# Tuning a nanobody against a HotDog ACOT-type domain

The target is a HotDog ACOT-type domain-containing protein from Actinomycetes. Its site combines a partly hydrophobic strand surface with nearby helices and loops bearing charged side chains. All structures and binding outcomes here are computed, not measured.

Target sequence: MTDEEKRVQQAALSRVELRKAIEAEMTSQTYTSASTAPEVTHRFLAKPTDVNWGGNVHGGTAMEWIDEAATSVTMAWSGERTVAVYAGGIRFYQPVHIGDLVEVTARLVRTDARSMGVMVHLRAGNPRERHDQLPLAIHASMTYMATDLDGQPLPARPFTPTTDEDKALHAHVVRLRALRAEYEPIPLVAPQQATVKMTD

Starting nanobody: QVQLVESGGGLVQAGGTLKLSCAASGSPLSGLLTAWYRQAPGKQRELVASINPFGRTNYADSVKGRFTISKDNAENTLYLRMNSLKPEDTAVYYCKALDFSDSDFYEYWGQGTQVTVSS

Computed backbone of the complex, before any changes:
């Protein structure tokens, strides 16, 4: 067996093992979620960042955290590398501050022939305050695609929602996609004074 | 429907710099996966760099540290800045946008721009 063949085989085995671990965790009664959908939660403290503005902007960093969590759940589900292909359902409710405890929960809610719909909830709050549940800061609904080494689409492993919560999330994402079709294409205009939008 | 037009290719000496542009119309690039590919004569088209809707970038090993992909959402334009160019970078460079609508994907490709690096 060549070194390349060994590396490819080991990567495939690692993907299968990761998927089994995620599935076992999701069927375990140790989860607090009522959902049986594939799900991951990342928890960490928000660190100081070297952003251009020293103020209350966490947008780009928060988007990276969201992408990481959604990538994790879609990789575990598909057994493949995955990439975000659409992000149109993002809503910001409140800022995330440096030093907050952050919980990013990504849940698979829909599959099509070649795509995986993911719902992400980013919650954040001061860890020194008591929280039954951290306040919701960002809600996002995105689409991910499994890819081969050349970046070409692979078939999505089918997911069927079974609980009432999973069916509700699925129906929500289906409705969002139908609404997207009604308002596209979006007109483009030349910017008069294109700037980084922090104070306008 | 997305339309993509590349520009900025040409002839350059080894060690030189070029900046490719891909102007998009019909839809904003900000929510799409976008990428640069290249195809040298007699070779398969290969991924050079990509940038996803969240700004995460990915590079082929052969160009890491030399090329930079970026997007200007206000100008709806994708860029590839190529530094320290080598003769093996000679290829037609293609801009790609992946638009996910309805239940499937639509791939949009530009017509390509030639980059030639002389020794």
């Amino acid at each position: 067996m060549t070194d390349e063949e060994k590396r490819v085989q080991q990567a495939a085995l690692s993907r299968v093992e990761l998927r089994k671990a995620i599935e076992a965790e999701m069927t375990s009664q140790t989860y607090t979620s009522a959902s049986t959908a594939p799900e991951v939660t990342h928890r960490f403290l928000a660190k100081p960042t070297d952003v251009n503005w020293g103020g209350n902007v966490h947008g780009g960093t928060a988007m990276e955290w969201i992408d990481e969590a959604a990538t994790s759940v879609t990789m575990a589900w598909s057994g493949e590398r995955t990439v975000a292909v659409y992000a149109g359902g993002i809503r910001f409710y409140q800022p995330v501050h440096i030093g907050d405890l952050v919980e990013v929960t990504a849940r698979l809610v829909r599959t099509d022939a070649r795509s995986m719909g993911v719902m992400v909830h980013l919650r954040a709050g001061n860890p020194r305050e008591r929280h039954d549940q951290l306040p919701l800061a960002i809600h996002a609904s995105m689409t991910y695609m499994a890819t081969d080494l050349d970046g070409q689409p692979l078939p999505a492993r089918p997911f069927t929602p079974t609980t009432d919560e999973d069916k509700a999330l699925h129906a929500h994402v289906v409705r969002l996609r139908a609404l997207r079709a009604e308002y596209e294409p979006i007109p483009l205009v030349a910017p008069q004074q294109a700037t980084v939008k922090m104070t306008d | 429907q997305v339309q993509l037009v590349e520009s900025g290719g040409g002839l350059v000496q080894a060690g030189g710099t070029l900046k490719l542009s891909c102007a998009a119309s019909g839809s904003p690039l900000s929510g799409l996966l976008t990428a640069w590919y290249r195809q040298a004569p007699g070779k398969q088209r290969e991924l050079v760099a990509s940038i996803n809707p969240f700004g995460r970038t990915n590079y082929a090993d052969s160009v890491k540290g030399r090329f930079t992909i970026s997007k200007d959402n206000a100008e709806n334009t994708l860029y590839l800045r190529m530094n320290s160019l080598k003769p093996e970078d000679t290829a037609v460079y293609y801009c790609k946008a992946l638009d996910f609508s309805d239940s499937d994907f639509y791939e949009y490709w530009g017509q390509g721009t030639q980059v030639t690096v002389s020794s």

Numbering runs sequentially along each chain, without an antibody numbering scheme. Each trial edits the current lead, initially the starting nanobody, and is compared with it.

## CDR1 and the target's strands

Trial 1. Would P28I with L32G, both in CDR1, strengthen the binder's grip?

Result: No, the predicted grip weakens. P28 rests against target L188, while L32 only grazes target V85. The variant has no reliable pose, but replacing proline and adding glycine may loosen the loop.

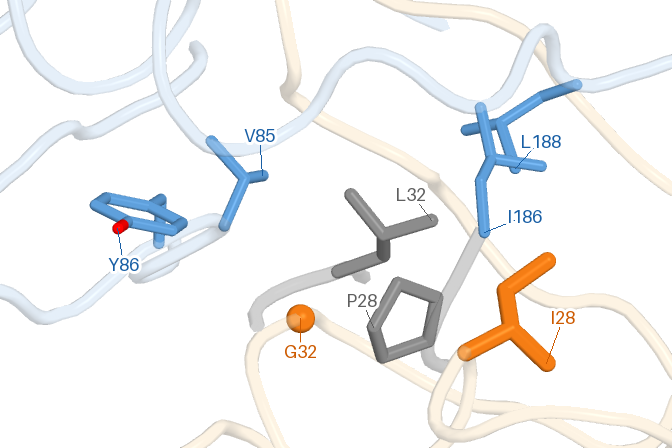
P28I and L32G near target V85 and L188, with old side chains gray, new ones orange and target residues blue. In every panel, a dashed line is a polar contact in that particular model; the description keeps to bonds found in a majority of the models.

Trial 2. Can you say whether L33Q in CDR1 with E107S in CDR3 raises binding?

Result: It doesn't; predicted binding falls sharply. L33 covers target V83 and V85, whereas E107 merely brushes target Q152 and P153. No dependable pose emerges. Polar glutamine plausibly suits the valines poorly, though neither edit is tested alone.

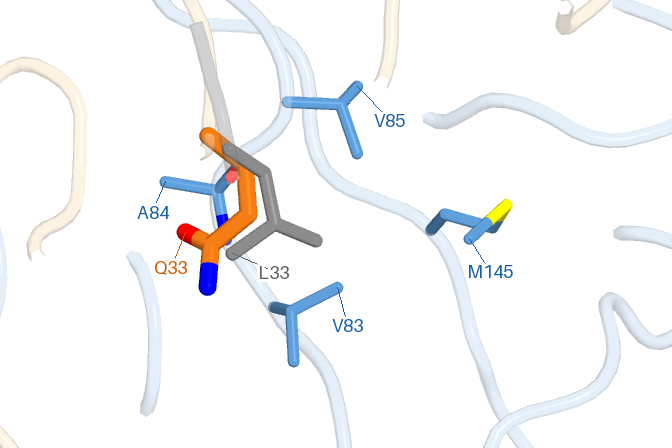
L33Q beside target V83, A84, V85 and M145.

## The CDR2 pocket and neighboring CDR3 contacts

Trial 3. Up, down or flat: binding after F54Y in CDR2 and D102Y in CDR3?

Result: Far down, in the prediction. F54 fills a pocket formed by target M63, D67, A84, A87 and M142, and D102 makes a backbone hydrogen bond with target R177. The variant cannot be placed confidently; the pocket may not accommodate an added hydroxyl.

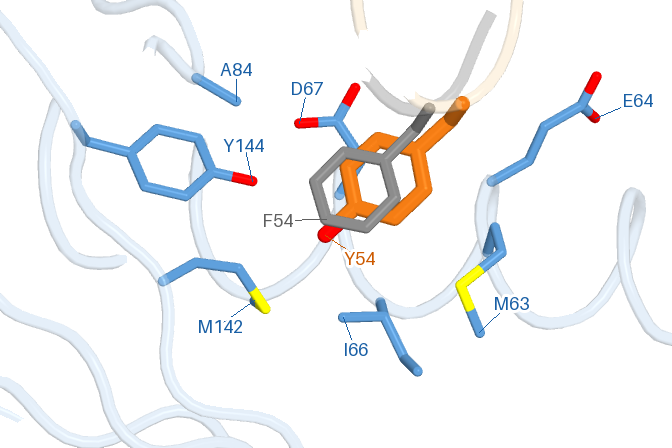
F54Y, laid onto the earlier design's pose, among target M63, D67, A84 and M142.

Trial 4. Would F54L alone tighten the grip?

Result: Yes, predicted binding strengthens, and this becomes the current lead. Leucine keeps the pocket contacts except target A84, suggesting that a smaller hydrophobic side chain fits more comfortably. Elsewhere, binder D104 gains a salt bridge to target R114, and D102 loses its bond to target R177.

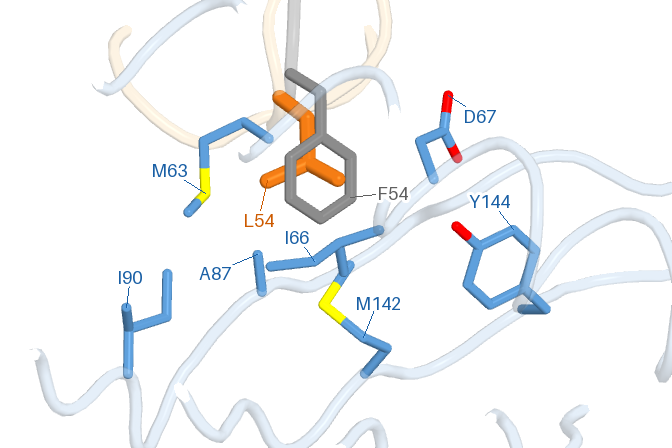
F54L among target M63, D67, A87 and M142.

Trial 5. Does S27G in CDR1 with L54F raise binding?

Result: It doesn't; it lowers predicted binding. Position 27 loses its faint touch on target L188. Phenylalanine regains target A84 and the D102 bond returns, so restored contacts need not help. This agrees with trial 4, although S27G may contribute.

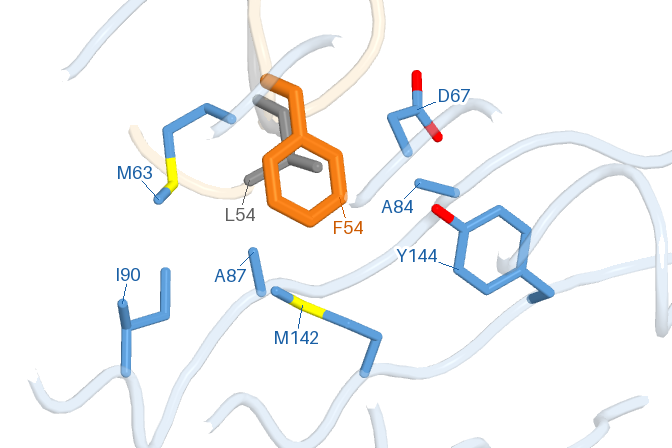
L54F among target M63, D67, A84 and M142.

Trial 6. Up, down or flat: binding after N52L in CDR2 and F100V in CDR3?

Result: Steeply down, as modelled, with no trustworthy pose. N52 hydrogen-bonds to target D67 and touches A84; F100 spreads over target V85, Y86, S115, T143 and R177. Leucine cannot make that bond and valine has less reach, so either could be responsible.

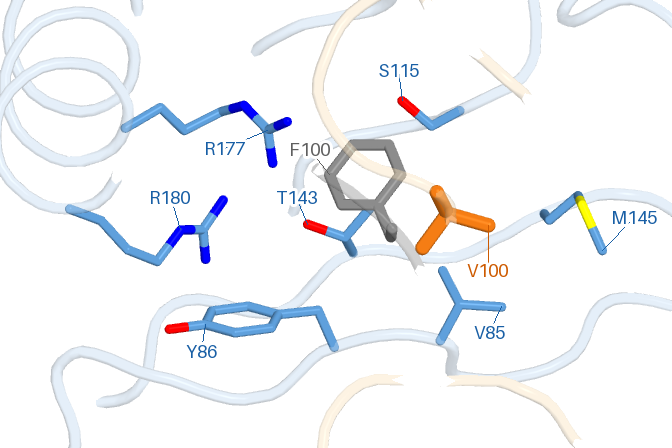
F100V near target V85, Y86, T143 and R177.

Trial 7. Would L54F with S103D in CDR3 strengthen the grip?

Result: No, the predicted grip is much weaker. Position 103 trades a hydrogen bond to target R177 for salt bridges with R110 and R177, but puts negative charge near target D112. Binder F100 also loses contact with R177. Repulsion may compound the cost of returning phenylalanine to the pocket.

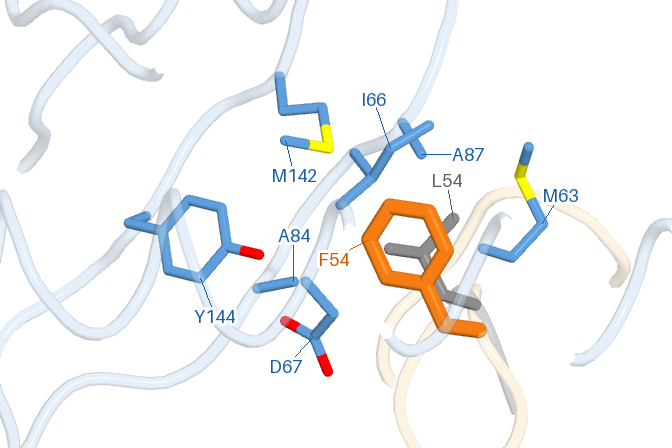
L54F beside target M63, D67, A84 and A87.

## CDR3 and the charged rim

Trial 8. Can you say whether S103G raises binding?

Result: It doesn't; predicted binding is about flat, and the current lead stays. Glycine gives up the hydrogen bond, only skimming target D112 and R177, while binder F100 slips off target V85 and S115. The serine's bond appears dispensable here.

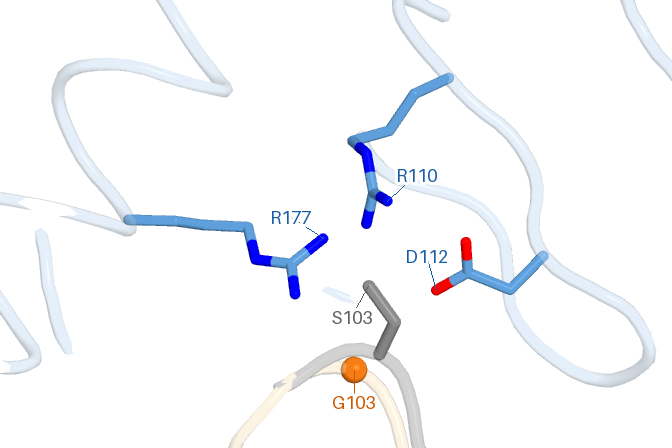
S103G near target R110, D112 and R177.

Trial 9. Up, down or flat: binding after the CDR3 edits D99R and D104E?

Result: Up, by prediction, and both edits carry forward. Position 99 has no stable target contact before or after, and position 104 loses its salt bridge to target R114. Binder P28 and L98 lose packing on target L188 and V85, respectively. The contacts do not explain this gain.

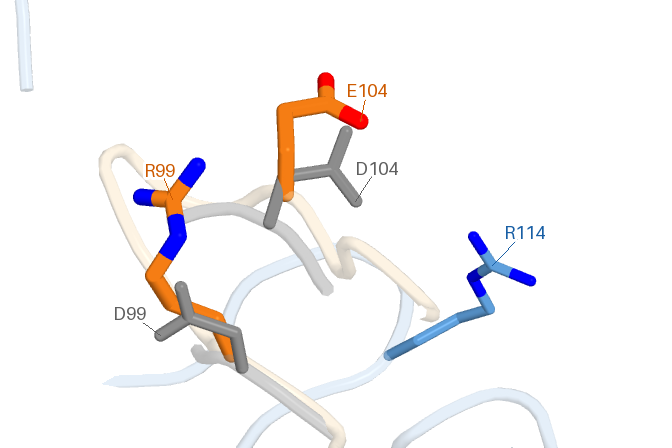
D99R and D104E, shown with target R114.

Trial 10. Would N52L with F100Q improve the grip?

Result: No, predicted binding drops heavily, and the pose is uncertain. N52's bond to target D67 is again impossible, and glutamine replaces a ring lying on target V85, S115 and T143. N52L is shared with trial 6, which casts suspicion on it without isolating it.

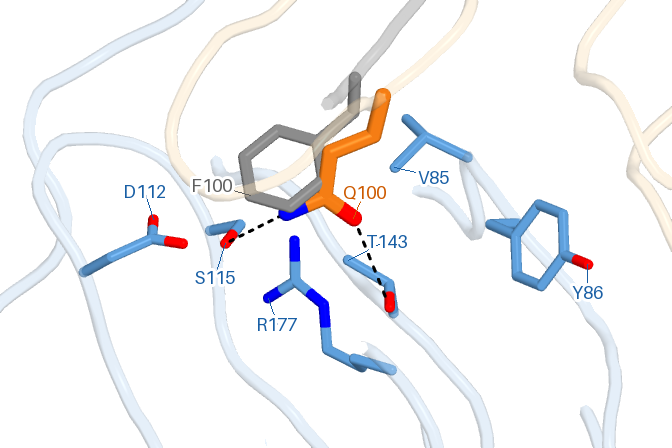
F100Q near target V85, S115 and T143.

Trial 11. Does L54F with F105W in CDR3 raise binding?

Result: It doesn't; computed binding is far lower, with no convincing pose. L54 occupies the pocket, and F105 lies against target V85, R114, M145 and P153. Enlarging both side chains may crowd these surfaces.

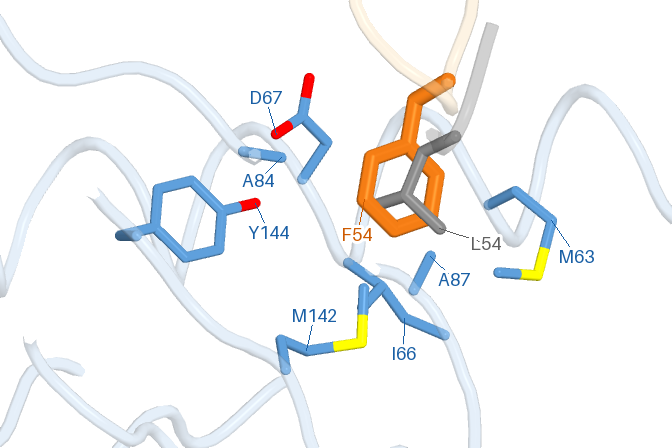
L54F near target M63, D67, A87 and M142.

Trial 12. Up, down or flat: binding after F100E and E107I in CDR3?

Result: Up in the model, making this the current lead. E100 keeps contact with target V85 and T143 and adds salt bridges to R177 and R180. I107 packs against target P153, which glutamate did not do. Both changes look chemically complementary, but the pose also shifts: binder R56 gains a salt bridge to target E68, and L98 regains target V85. Credit cannot be divided.

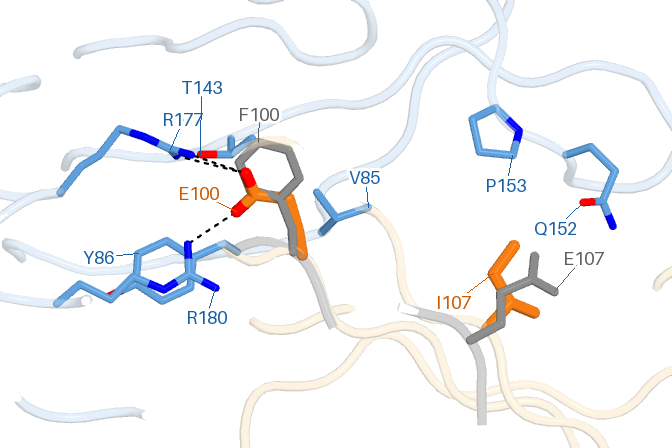
F100E and E107I with target V85, P153, R177 and R180.

Trial 13. Would F105Q with Y106R, both in CDR3, strengthen the grip?

Result: No, the predicted grip weakens greatly. F105 contacts target R114, S115, M145 and P153; in a shifted pose, glutamine only grazes R114. Position 106 makes no lasting contact either way. Lost hydrophobic packing at 105 is a likely contributor.

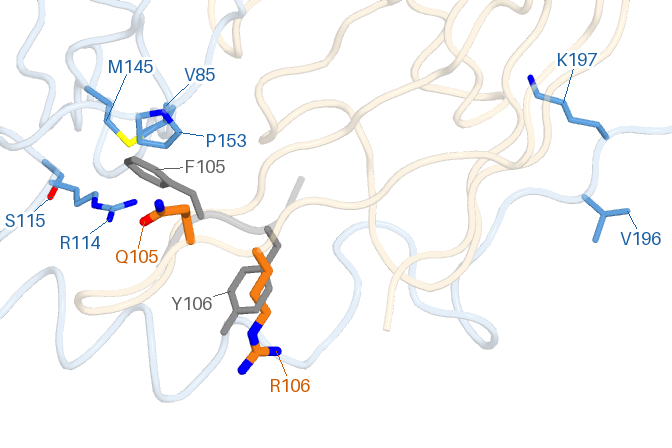
F105Q and Y106R with target R114, S115, M145 and P153.

## CDR2 and the acidic helix

Trial 14. Can you say whether P53I with L54I in CDR2 raises binding?

Result: It doesn't; predicted binding is much lower. I53 adds target A87 to proline's contacts with A84, V85 and Y86, while I54 loses A87. Binder R56 loses its salt bridge to target E68, and N52 leaves target A84. Two side chains branching close to the backbone may distort the loop.

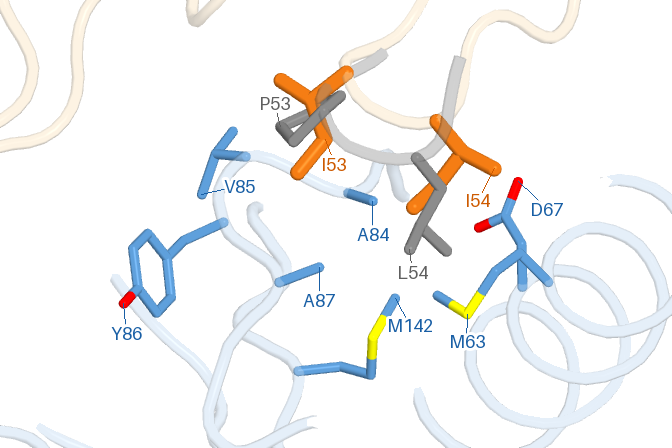
P53I and L54I with target M63, A84, Y86 and A87.

Trial 15. Up, down or flat: binding after R56Y in CDR2 and S103N in CDR3?

Result: Well down, in the prediction. R56 forms salt bridges with target D67 and E68, whereas tyrosine only rests on E64. N103 keeps serine's hydrogen bond to target D112 and adds one to R177. Losing the positive charge seems the likelier cause.

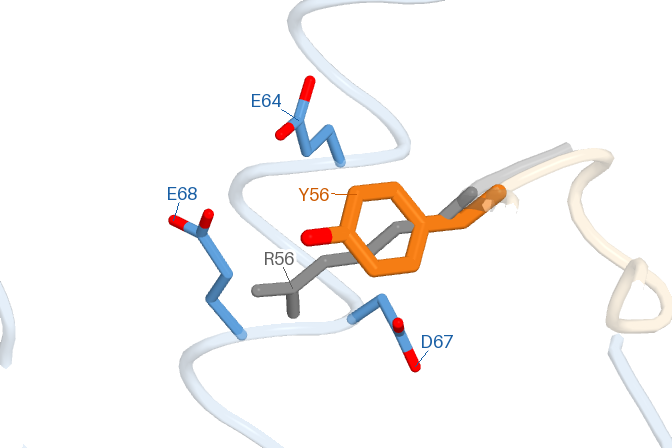
R56Y beside target E64, D67 and E68.

Trial 16. Would P28T in CDR1 with L54R strengthen the grip?

Result: No, predicted binding suffers badly, and no reliable pose is found. P28T removes the proline touching target L188. Despite nearby target D67, arginine is probably too long and polar for leucine's place between target M63 and M142.

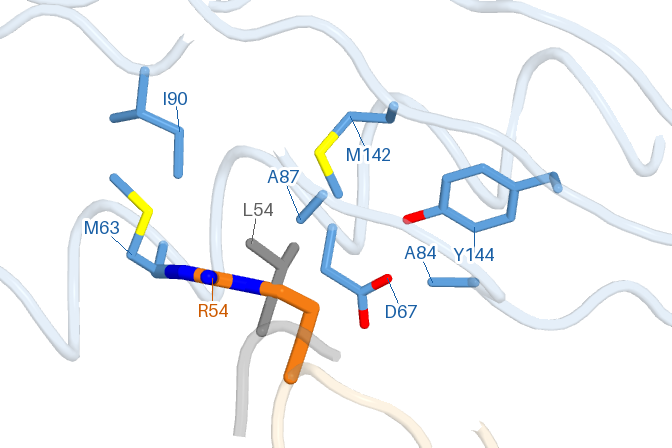
L54R among target M63, D67 and M142.

## Along the CDR3 loop

Trial 17. Does F105I with I107L raise binding?

Result: It doesn't; predicted binding stays roughly level, so the current lead stands. I105 retains target R114 and M145 but loses S115 and P153. L107 leaves target P153 and lightly touches Q152, T195 and V196. A nonaromatic hydrophobic residue seems tolerable at 105, at least in this pairing.

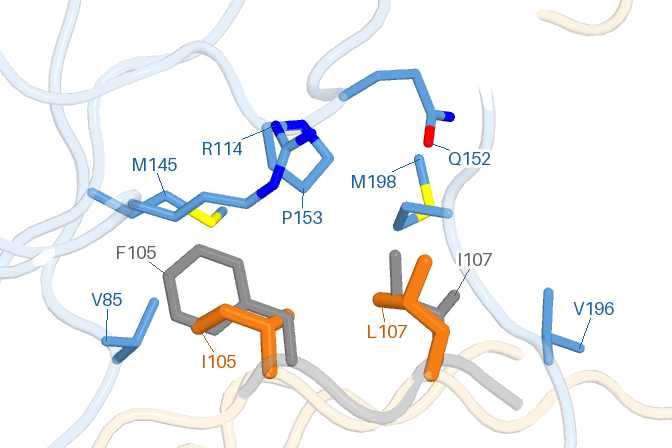
F105I and I107L with target R114, M145, P153 and V196.

Trial 18. Up, down or flat: binding after E100Y and Y108W in CDR3?

Result: Up, as computed, and both edits are kept. Y100 gives up the salt bridges to target R177 and R180, but packs on V85, S115, T143 and D200, hydrogen-bonding to S115 and D200. W108 reaches target A194, where tyrosine had no steady partner. The pose shifts, and binder S103 forms a backbone bond with target D200. Engaging the target's C-terminal tail may explain the pair's gain.

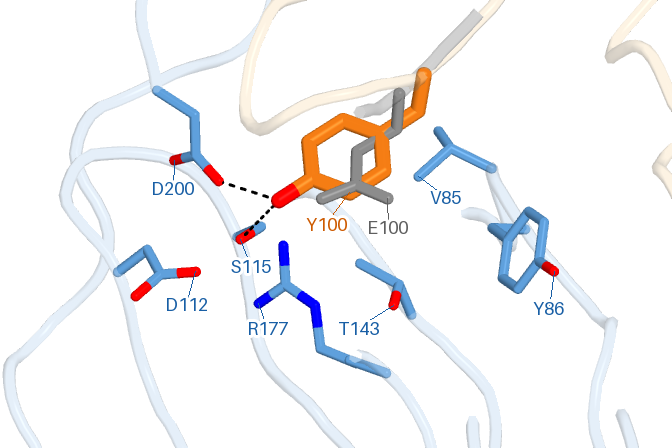
E100Y with target V85, S115, T143 and D200.

## The whole interface

The best design comes from trial 18 and carries F54L, D99R, F100Y, D104E, E107I and Y108W. It is predicted to bind far better than the start, with a confidently modelled interface.

Final sequence: QVQLVESGGGLVQAGGTLKLSCAASGSPLSGLLTAWYRQAPGKQRELVASINPLGRTNYADSVKGRFTISKDNAENTLYLRMNSLKPEDTAVYYCKALRYSDSEFYIWWGQGTQVTVSS

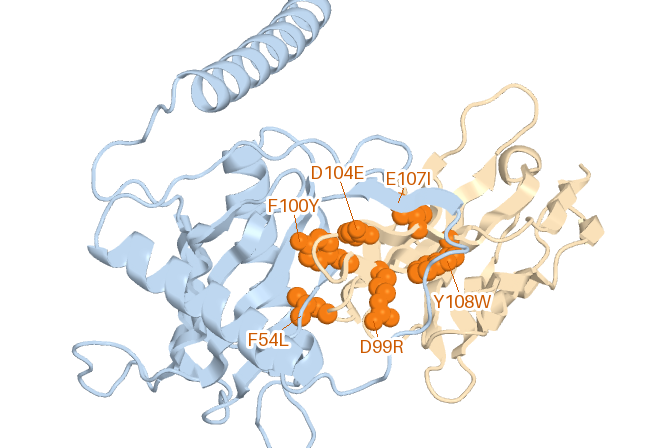
The final complex, with the target pale blue, the binder pale orange and side chains that differ from the start as orange spheres.

In CDR2, the predictions favor leucine at 54 for the pocket between target M63 and M142, the clearest preference isolated by a single edit. Less directly, they favor keeping N52 and R56 to meet target D67 and E68, with P53 against the strand. Hydrophobic L33, L98 and F105 cover target V83, V85 and M145.

In CDR3, glutamate and tyrosine at 100 each appear in improved designs, both combining packing with polar bonds. The final model also lays the loop along the target's tail: binder F105 and I107 make backbone bonds with target M198, T195 and V196, E104 pairs with target K197, and W108 covers target A194.

The predictions discourage aromatic or charged residues at 54, polar replacements at 33 or 105, negative charge at 103 near target D112, and removing N52's hydrogen bond or R56's charge. Most of these cautions come from paired edits and remain inferences.